Shaping a minibinder for a sugar phosphate isomerase/epimerase

A surface that mixes charged, polar and oily groups poses a chemical problem: covering the oily ones is favorable, but covering the others strips away water that the binder must make up for. This site on a sugar phosphate isomerase/epimerase from Eubacteriales presents all three kinds, spread over loops, strands and helices. The binder has 71 residues and meets it with two helices.

Target sequence: MNRISVFYEHMAEAMKQENITLDEVCAAVKRFGFDGVELDANRIKNEGDVILPALQKSGLCVNGIYNFFDFGSETGSPENDRAESLRVIDCCEKANCKFLLAVAGFLTEDEMVRGSAKYETRRLRMAASLTELTAEAEKHGITVVMEEFDNLTAPYSRADELMWFMQHVPGLRCGFDTGNFLYNEEDAVKNFSLFRPYIASVHCKDRAFTENTGSPCVTVANRKLYPVAVGDGNLPIEKMMRVLLDSGYTGSFAAEHFGSIEQLKCMERSAAFLKRVLGEK

Starting binder sequence: MTKKEYLDLAEAHYNQFMRQAQFVYDYHHSESGGTGDPKYLAKAARPIKKEYVSLKINLKRLFKKYEEDNA

Here is the predicted structure of the unmutated complex.
Amino acid sequence: MNRISVFYEHMAEAMKQENITLDEVCAAVKRFGFDGVELDANRIKNEGDVILPALQKSGLCVNGIYNFFDFGSETGSPENDRAESLRVIDCCEKANCKFLLAVAGFLTEDEMVRGSAKYETRRLRMAASLTELTAEAEKHGITVVMEEFDNLTAPYSRADELMWFMQHVPGLRCGFDTGNFLYNEEDAVKNFSLFRPYIASVHCKDRAFTENTGSPCVTVANRKLYPVAVGDGNLPIEKMMRVLLDSGYTGSFAAEHFGSIEQLKCMERSAAFLKRVLGEK
Amino acid sequence: MTKKEYLDLAEAHYNQFMRQAQFVYDYHHSESGGTGDPKYLAKAARPIKKEYVSLKINLKRLFKKYEEDNA
Repeated sequence: MNRISVFYEHMAEAMKQENITLDEVCAAVKRFGFDGVELDANRIKNEGDVILPALQKSGLCVNGIYNFFDFGSETGSPENDRAESLRVIDCCEKANCKFLLAVAGFLTEDEMVRGSAKYETRRLRMAASLTELTAEAEKHGITVVMEEFDNLTAPYSRADELMWFMQHVPGLRCGFDTGNFLYNEEDAVKNFSLFRPYIASVHCKDRAFTENTGSPCVTVANRKLYPVAVGDGNLPIEKMMRVLLDSGYTGSFAAEHFGSIEQLKCMERSAAFLKRVLGEK
Repeated sequence: MTKKEYLDLAEAHYNQFMRQAQFVYDYHHSESGGTGDPKYLAKAARPIKKEYVSLKINLKRLFKKYEEDNA
């Protein structure tokens, strides 16, 4: 029932790293045990006529679509936000995808002071556009999720900020990213427990504290977090998965390891880990 | 924090910025259909500026910590 997913961008990187074709990488990730991909809406817009048939040929679904919005920006408008929402919903329908991760936008320098009038105005505008997106997506059977984001310019980069959106946007669910909470040095187990009632999708992003050949994310406390295959790092991902499964979670688990220079190997190892936890082999 | 540790972390923050800026550029280049149409690539300027804001904040925090450790 639970689908195992991988980011298409890791497949694209593997194509370059291994000098293999789209058809070859699609066949490989299917053989590893993935059911589908997480796909940027812009990939569908620009390359959907190539990517979607290639996925279908190997029996891969689009399990989640994500899009970088600029909701509530001072230079935009609610009408612009609505138009982008409709475009992205159309992308979801084209790919037969029922999950949309909305990266709602990023604060400008003037909006960065949490608690300031500009910060509060911006997140209220974001919430209004997210509310409209979520309501429209629901008419199409699409669940909208938001994740804690590992960038200070996101007004959802901390757990309390993300919870504010959960409480202010009717129907919005959580796309829990297991590795993003560490960016602000937050407690993984505490945040997982906090968001459990909202979780509708999961990005399994592991983090290694030991240096490797990958490109690290640097936390607000200047700790280097290196990319690794799911299960090879320091996060209690198996425990989180088992808690969700024991509670009847039916959503997907997506492997995520941006920054790796050996994506094909990471995807294979991540699939093996996810299959083992789910009881598939 | 030693001077070497400070310089190593500053470089890590800079490298993270460069990777994110490359992702933003690649995203908008893909949106142009790979043509490099200036209309679409100009859209990368604002998201790259946002990544630069994040870099500035992180470098300020890092330098402040370095100063405190060596006061």

Every structure and effect described here comes from computational prediction, not from measurement. Each design is compared with the parent sequence, meaning the best one so far, and all replacements are in the binder.

Is binding to the target preserved, improved, or reduced with isoleucine in place of His13 and histidine in place of Tyr27?

Prediction: Improved. Both positions lie on the first helix. Isoleucine rests against the target's Val218, as histidine did. Tyr27 simply leaned on the target's Asn42, whereas His27 hydrogen bonds to both Asn42 and Asp40. A small polar ring plausibly suits this patch, though the two replacements are not tested separately. Both enter the parent sequence.

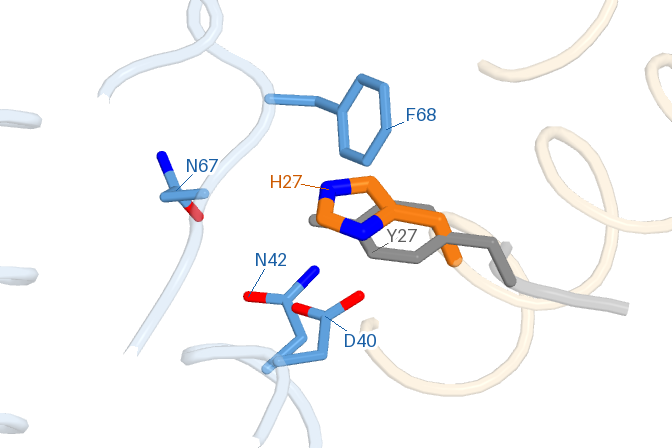
Histidine (orange) in place of Tyr27 (gray), with the target's Asp40, Asn42, Asn67 and Phe68 in blue. Only one of the repeated predictions is pictured each time, with dashes for its possible hydrogen bonds; the text counts only contacts that most of the models share.

Weaker or stronger: the binder with arginine in place of Ser30 and serine in place of Arg46?

Prediction: Stronger. Ser30 hydrogen bonded to the target's Asn46 and the backbone of Asn42. The longer arginine forms salt bridges with the target's Glu9 and Asp40, despite the like charge of Arg43 nearby. On the second helix, Ser46 gives up a hydrogen bond to the target's Thr75. The new charge pairs may outweigh that loss, and both replacements are carried forward.

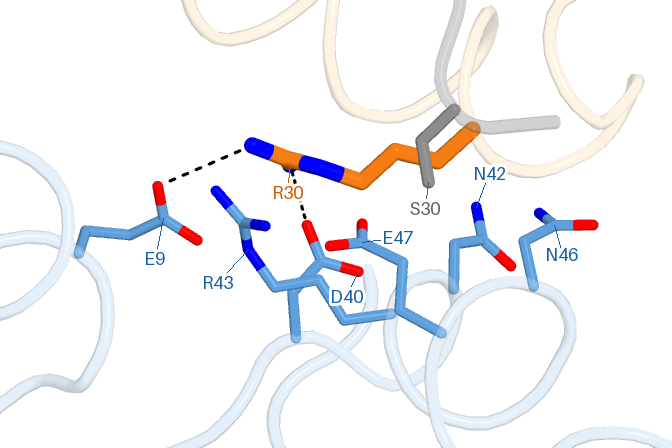
Arginine in place of Ser30, among the target's Glu9, Asp40, Asn42 and Arg43.

With histidine in place of Ile13 and phenylalanine in place of Glu51, would the binder hold the target more firmly?

Prediction: Yes, far more firmly. The restored His13 keeps its contact with the target's Val218 and adds a hydrogen bond to Asn222. Glu51, on the second helix, hydrogen bonded to the target's Asn151, while Phe51 nestles against Phe106, Phe149 and Asn151. These aromatic neighbors probably favor a nonpolar ring over a charge, although the gain belongs to the pair. Both join the parent sequence.

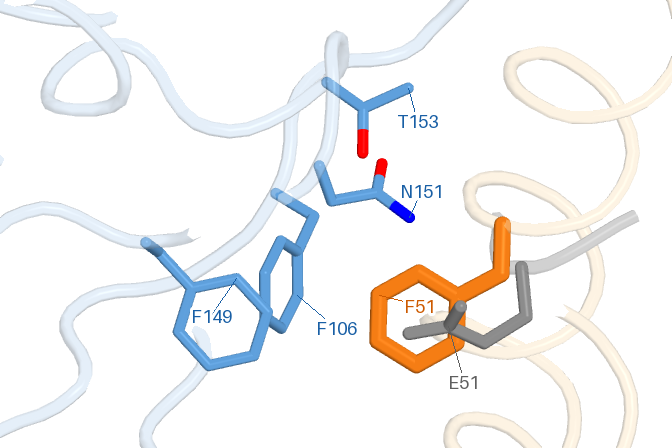
Phenylalanine in place of Glu51, with the target's Phe106, Phe149, Asn151 and Thr153.

Is binding enhanced by tyrosine in place of Arg30 and arginine in place of Ser46?

Prediction: No, essentially unaltered. Tyr30 trades the salt bridges to the target's Glu9 and Asp40 for hydrogen bonds to Glu9 and Arg43. Arg46 forms a salt bridge with the target's Asp70, which serine hardly reached. Gains and losses may cancel, and the parent sequence stays.

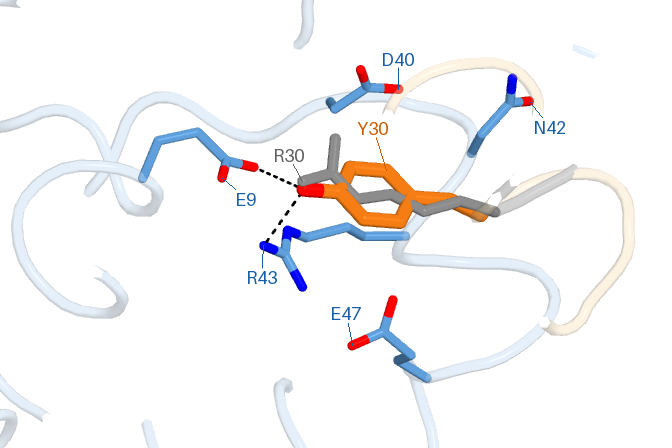
Tyrosine in place of Arg30, near the target's Glu9, Asp40, Asn42 and Arg43.

Would tyrosines in place of both Asn15 and Lys56 compromise the binder's hold?

Prediction: Unlikely; the hold probably stays the same. Position 15 only grazes the target's Ser215 with either side chain. Lys56 brushed the target's Glu109, and Tyr56 finds no lasting partner. Large rings seem to add little at these fringes, and neither is kept.

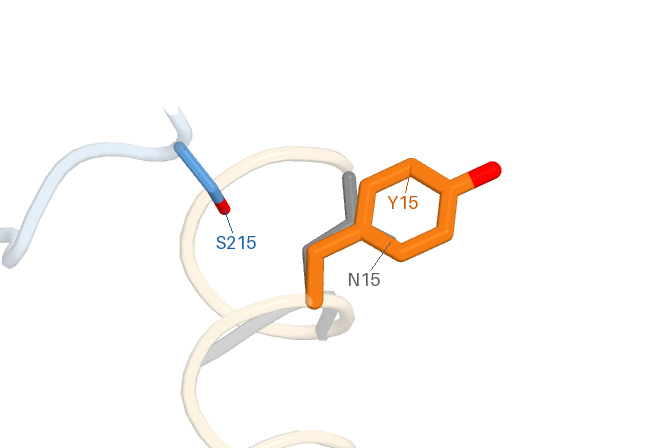
Tyrosine in place of Asn15, beside the target's Ser215.

Is binding preserved, improved, or reduced with valines in place of both Phe51 and Leu62?

Prediction: Reduced. Val51 still meets the target's Phe106 but loses Phe149 and Asn151. Further along the second helix, Val62 scarcely reaches the target's Asn222, on which leucine rested. Valine is nonpolar but probably too short at one or both positions. The parent sequence is retained.

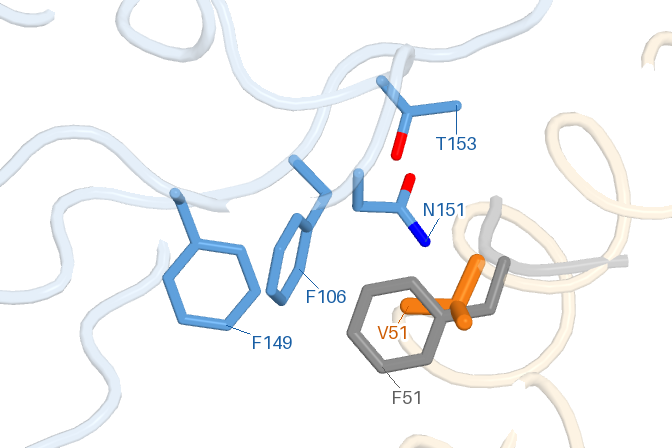
Valine in place of Phe51, with the target's Phe106, Phe149 and Asn151.

Weaker or stronger: the binder with lysine in place of Asp8 and tyrosine in place of Phe23?

Prediction: Neither. Position 8 only skims the target's Lys224, whichever charge it bears. Phe23 sits against the target's Tyr66, Phe68 and Phe258, while Tyr23 keeps just Phe258. The contacts do not explain why this loss is tolerated. Neither replacement is adopted.

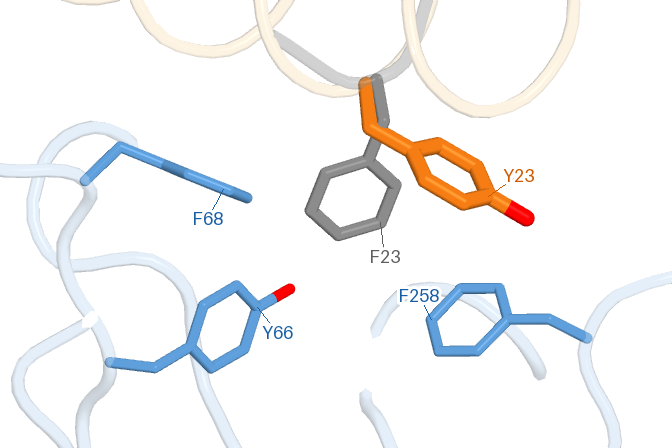
Tyrosine in place of Phe23, with the target's Tyr66, Phe68 and Phe258.

Given glutamine in place of Glu31 and alanine in place of Lys50, would the binder hold on more firmly?

Prediction: No, about as firmly as before. Gln31 stays against the target's Asn42 and Arg87, losing the salt bridge to Arg87 but also escaping the like charge of Glu84, perhaps an even trade. Lys50 lay along the target's Phe106, Leu107, Thr108 and Thr153, of which alanine retains only Thr153. The parent sequence stands.

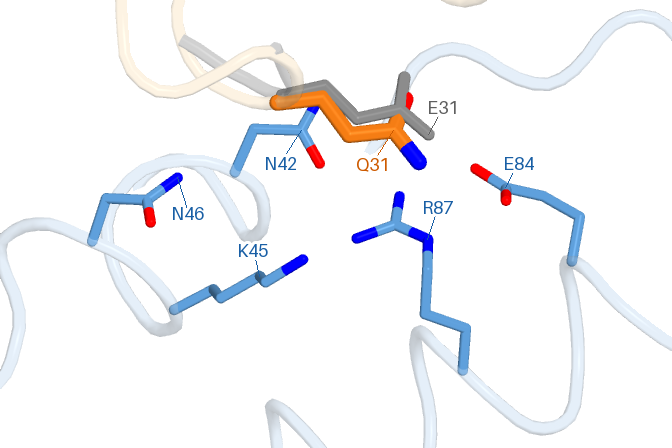
Glutamine in place of Glu31, near the target's Asn42, Glu84 and Arg87.

Is binding enhanced by phenylalanine in place of Gln16 and histidine in place of Arg30?

Prediction: No, essentially unaltered. Gln16 touches the target's Cys217, and phenylalanine extends that contact to Asp150 and Tyr183. His30 loses arginine's salt bridges but hydrogen bonds to the target's Arg43 and Glu47. The added contacts may offset the lost charge pairs. Neither replacement is kept.

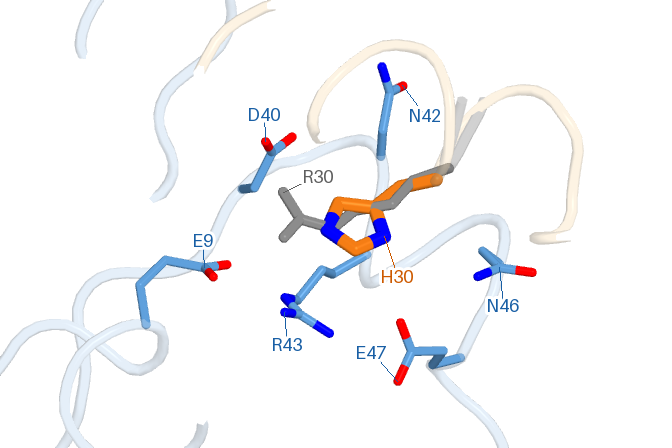
Histidine in place of Arg30, among the target's Glu9, Asp40, Arg43 and Glu47.

Would lysine in place of Leu9 and valine in place of Glu31 compromise the binder's hold?

Prediction: Yes, likely severely. In the parent sequence, Leu9 lies against the target's Asn222 and Lys224, and Glu31 pairs with the target's Arg87. This design cannot be placed reliably on the target, so its contacts are unknown. Lysine might be repelled by the target's Lys224, and branched valine is a poor helix former, but both explanations are conjecture. The design is set aside.

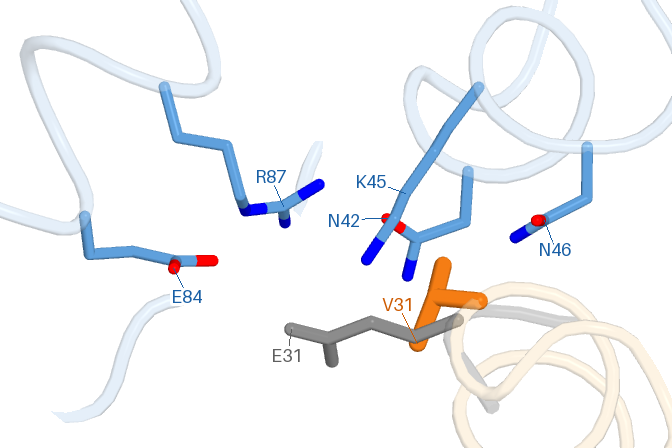
Valine in place of Glu31, overlaid on the parent sequence's pose near the target's Asn42, Lys45, Glu84 and Arg87.

Is binding preserved, improved, or reduced with methionine in place of Gln16 and leucine in place of Lys43?

Prediction: Preserved. Met16 reaches beyond the target's Cys217 to Asp150, Tyr183 and Val218. Leu43 loses lysine's faint contact with the target's Glu84. Again, wider contact at position 16 comes without a clear benefit, and the parent sequence is unchanged.

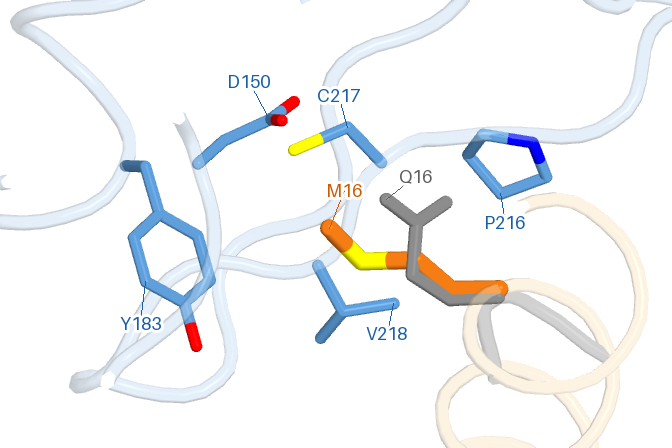
Methionine in place of Gln16, with the target's Asp150, Tyr183, Cys217 and Val218.

Weaker or stronger: the binder with tyrosine in place of Phe51 and methionine in place of Arg61?

Prediction: Neither. Tyr51 stays against the target's Phe106 and Asn151, though not Phe149, suggesting that either aromatic ring can serve. Met61 gives up arginine's contact with the target's Val220 at no evident cost. Neither is carried forward.

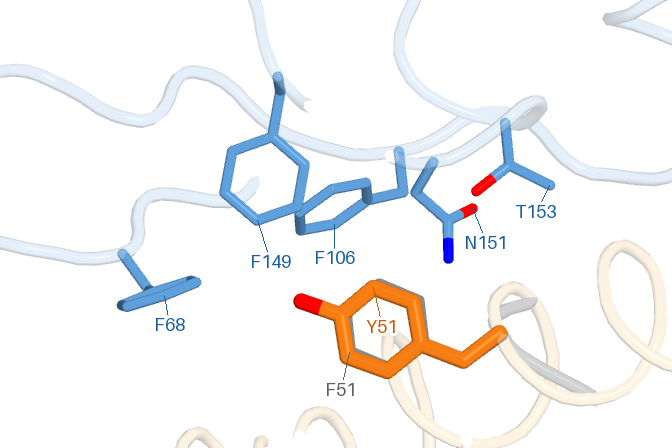
Tyrosine in place of Phe51, among the target's Phe68, Phe106, Phe149 and Asn151.

With histidine in place of Arg19 and lysine in place of Arg61, would the binder grip more firmly?

Prediction: No, about as firmly as before. His19 preserves the hydrogen bond to the target's Ser215 but drops the one to the backbone of Pro216. Lys61 makes only glancing contact with the target's Val220. Neither arginine appears essential, but both remain in the parent sequence.

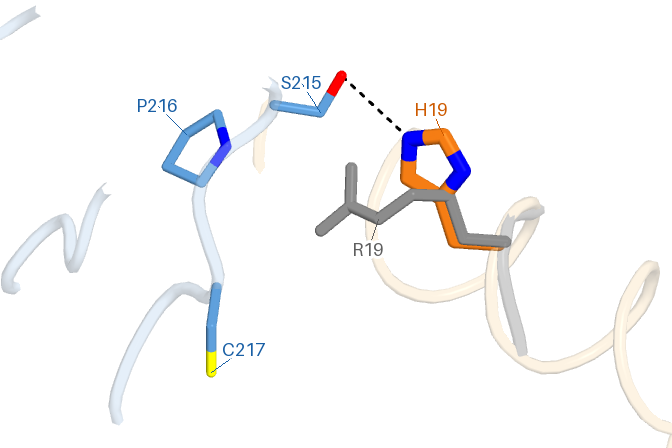
Histidine in place of Arg19, beside the target's Ser215, Pro216 and Cys217.

Is binding enhanced by tyrosine in place of Leu9 and isoleucine in place of His13?

Prediction: No, essentially unaltered. Tyr9 covers the target's Asn222 and Lys224 as leucine did. Ile13 still touches the target's Val218 but loses the hydrogen bond to Asn222. This hints that Phe51 mattered more than His13 when they arrived together, unless Tyr9 is masking a loss. The parent sequence stays.

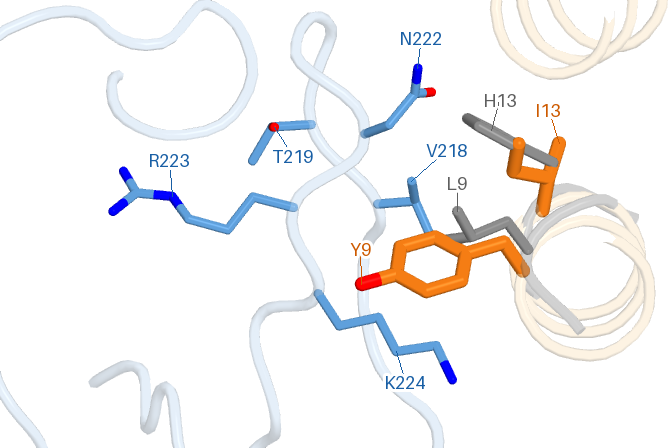
Tyrosine in place of Leu9 and isoleucine in place of His13, with the target's Val218, Asn222 and Lys224.

Would phenylalanine in place of His27 and alanine in place of Lys50 compromise the hold?

Prediction: Unlikely; it probably stays the same. Phe27 fits against the target's Asp40, Asn42, Asn67 and Phe68 without histidine's side-chain hydrogen bonds, so the ring's fit may count for more than those bonds. Ala50 again keeps only the target's Thr153, while the binder's Lys56 gains a possibly compensating salt bridge to the target's Glu109. Neither replacement is adopted.

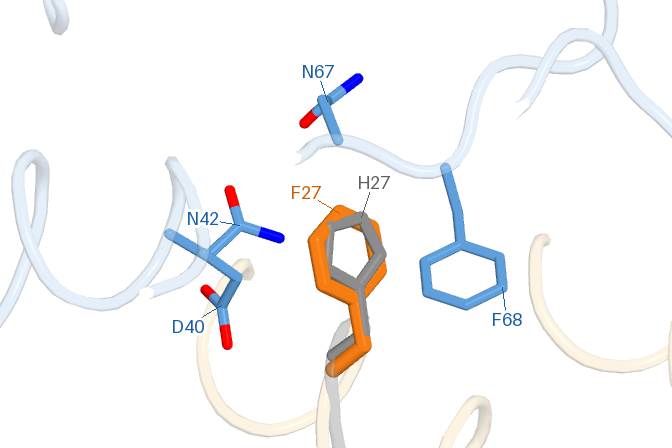
Phenylalanine in place of His27, with the target's Asp40, Asn42, Asn67 and Phe68.

Is binding preserved, improved, or reduced with asparagine in place of Lys43 and leucine in place of Lys50?

Prediction: Reduced. Asn43 loses a marginal contact with the target's Glu84. Leu50 keeps the target's Phe106, Leu107 and Thr108 but not Thr153. The binder's Pro47 also leaves the target's Phe106, and the binder's Ser54 loses its hydrogen bond to the target's Leu152 backbone. Other designs tolerate losing either lysine, so these particular substitutes may unsettle the second helix. Neither is kept.

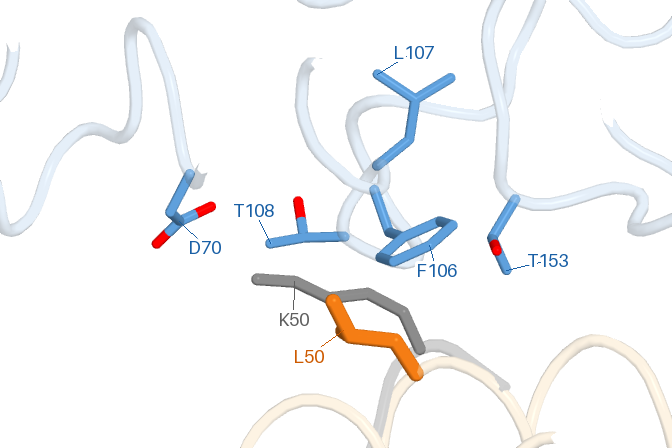
Leucine in place of Lys50, near the target's Phe106, Leu107, Thr108 and Thr153.

The best design overall is the third, which is predicted to bind far better than the start and has a confidently modelled interface. It differs from the starting binder by His27, Arg30, Ser46 and Phe51.

Final binder sequence: MTKKEYLDLAEAHYNQFMRQAQFVYDHHHRESGGTGDPKYLAKAASPIKKFYVSLKINLKRLFKKYEEDNA

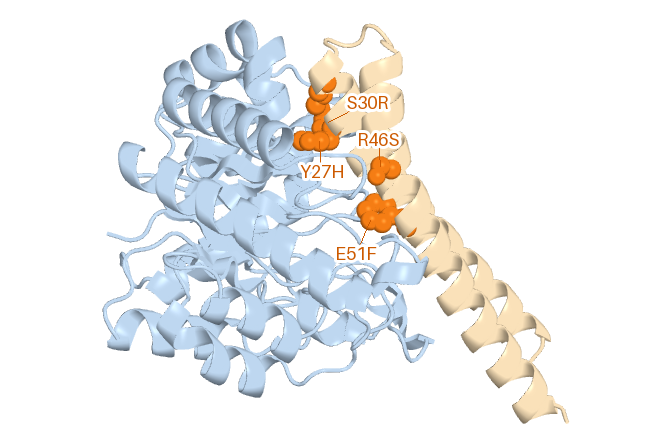
The whole final complex, with the target pale blue, the binder pale orange and the side chains that differ from the start as orange spheres.

What does this target want from a binder? On the second helix, the predictions favor an aromatic ring at position 51, against the target's Phe106 and Asn151. On the first, they favor histidine or phenylalanine at 27, beside the target's Asp40 and Asn42, and a large side chain capable of polar bonds at 30, where arginine, tyrosine and histidine all serve. The binder's Leu9, His13 and Leu62 cover the target loop around Asn222, while its Gln20 and Ser54 hydrogen bond to the loop around Asn151.

The predictions show little reward for extra bulk at binder positions 15, 16 and 56. They disfavor valines at 51 and 62, asparagine at 43 with leucine at 50, and above all lysine at 9 with valine at 31. Because the replacements come in pairs, each warning applies to the combination rather than to either member alone.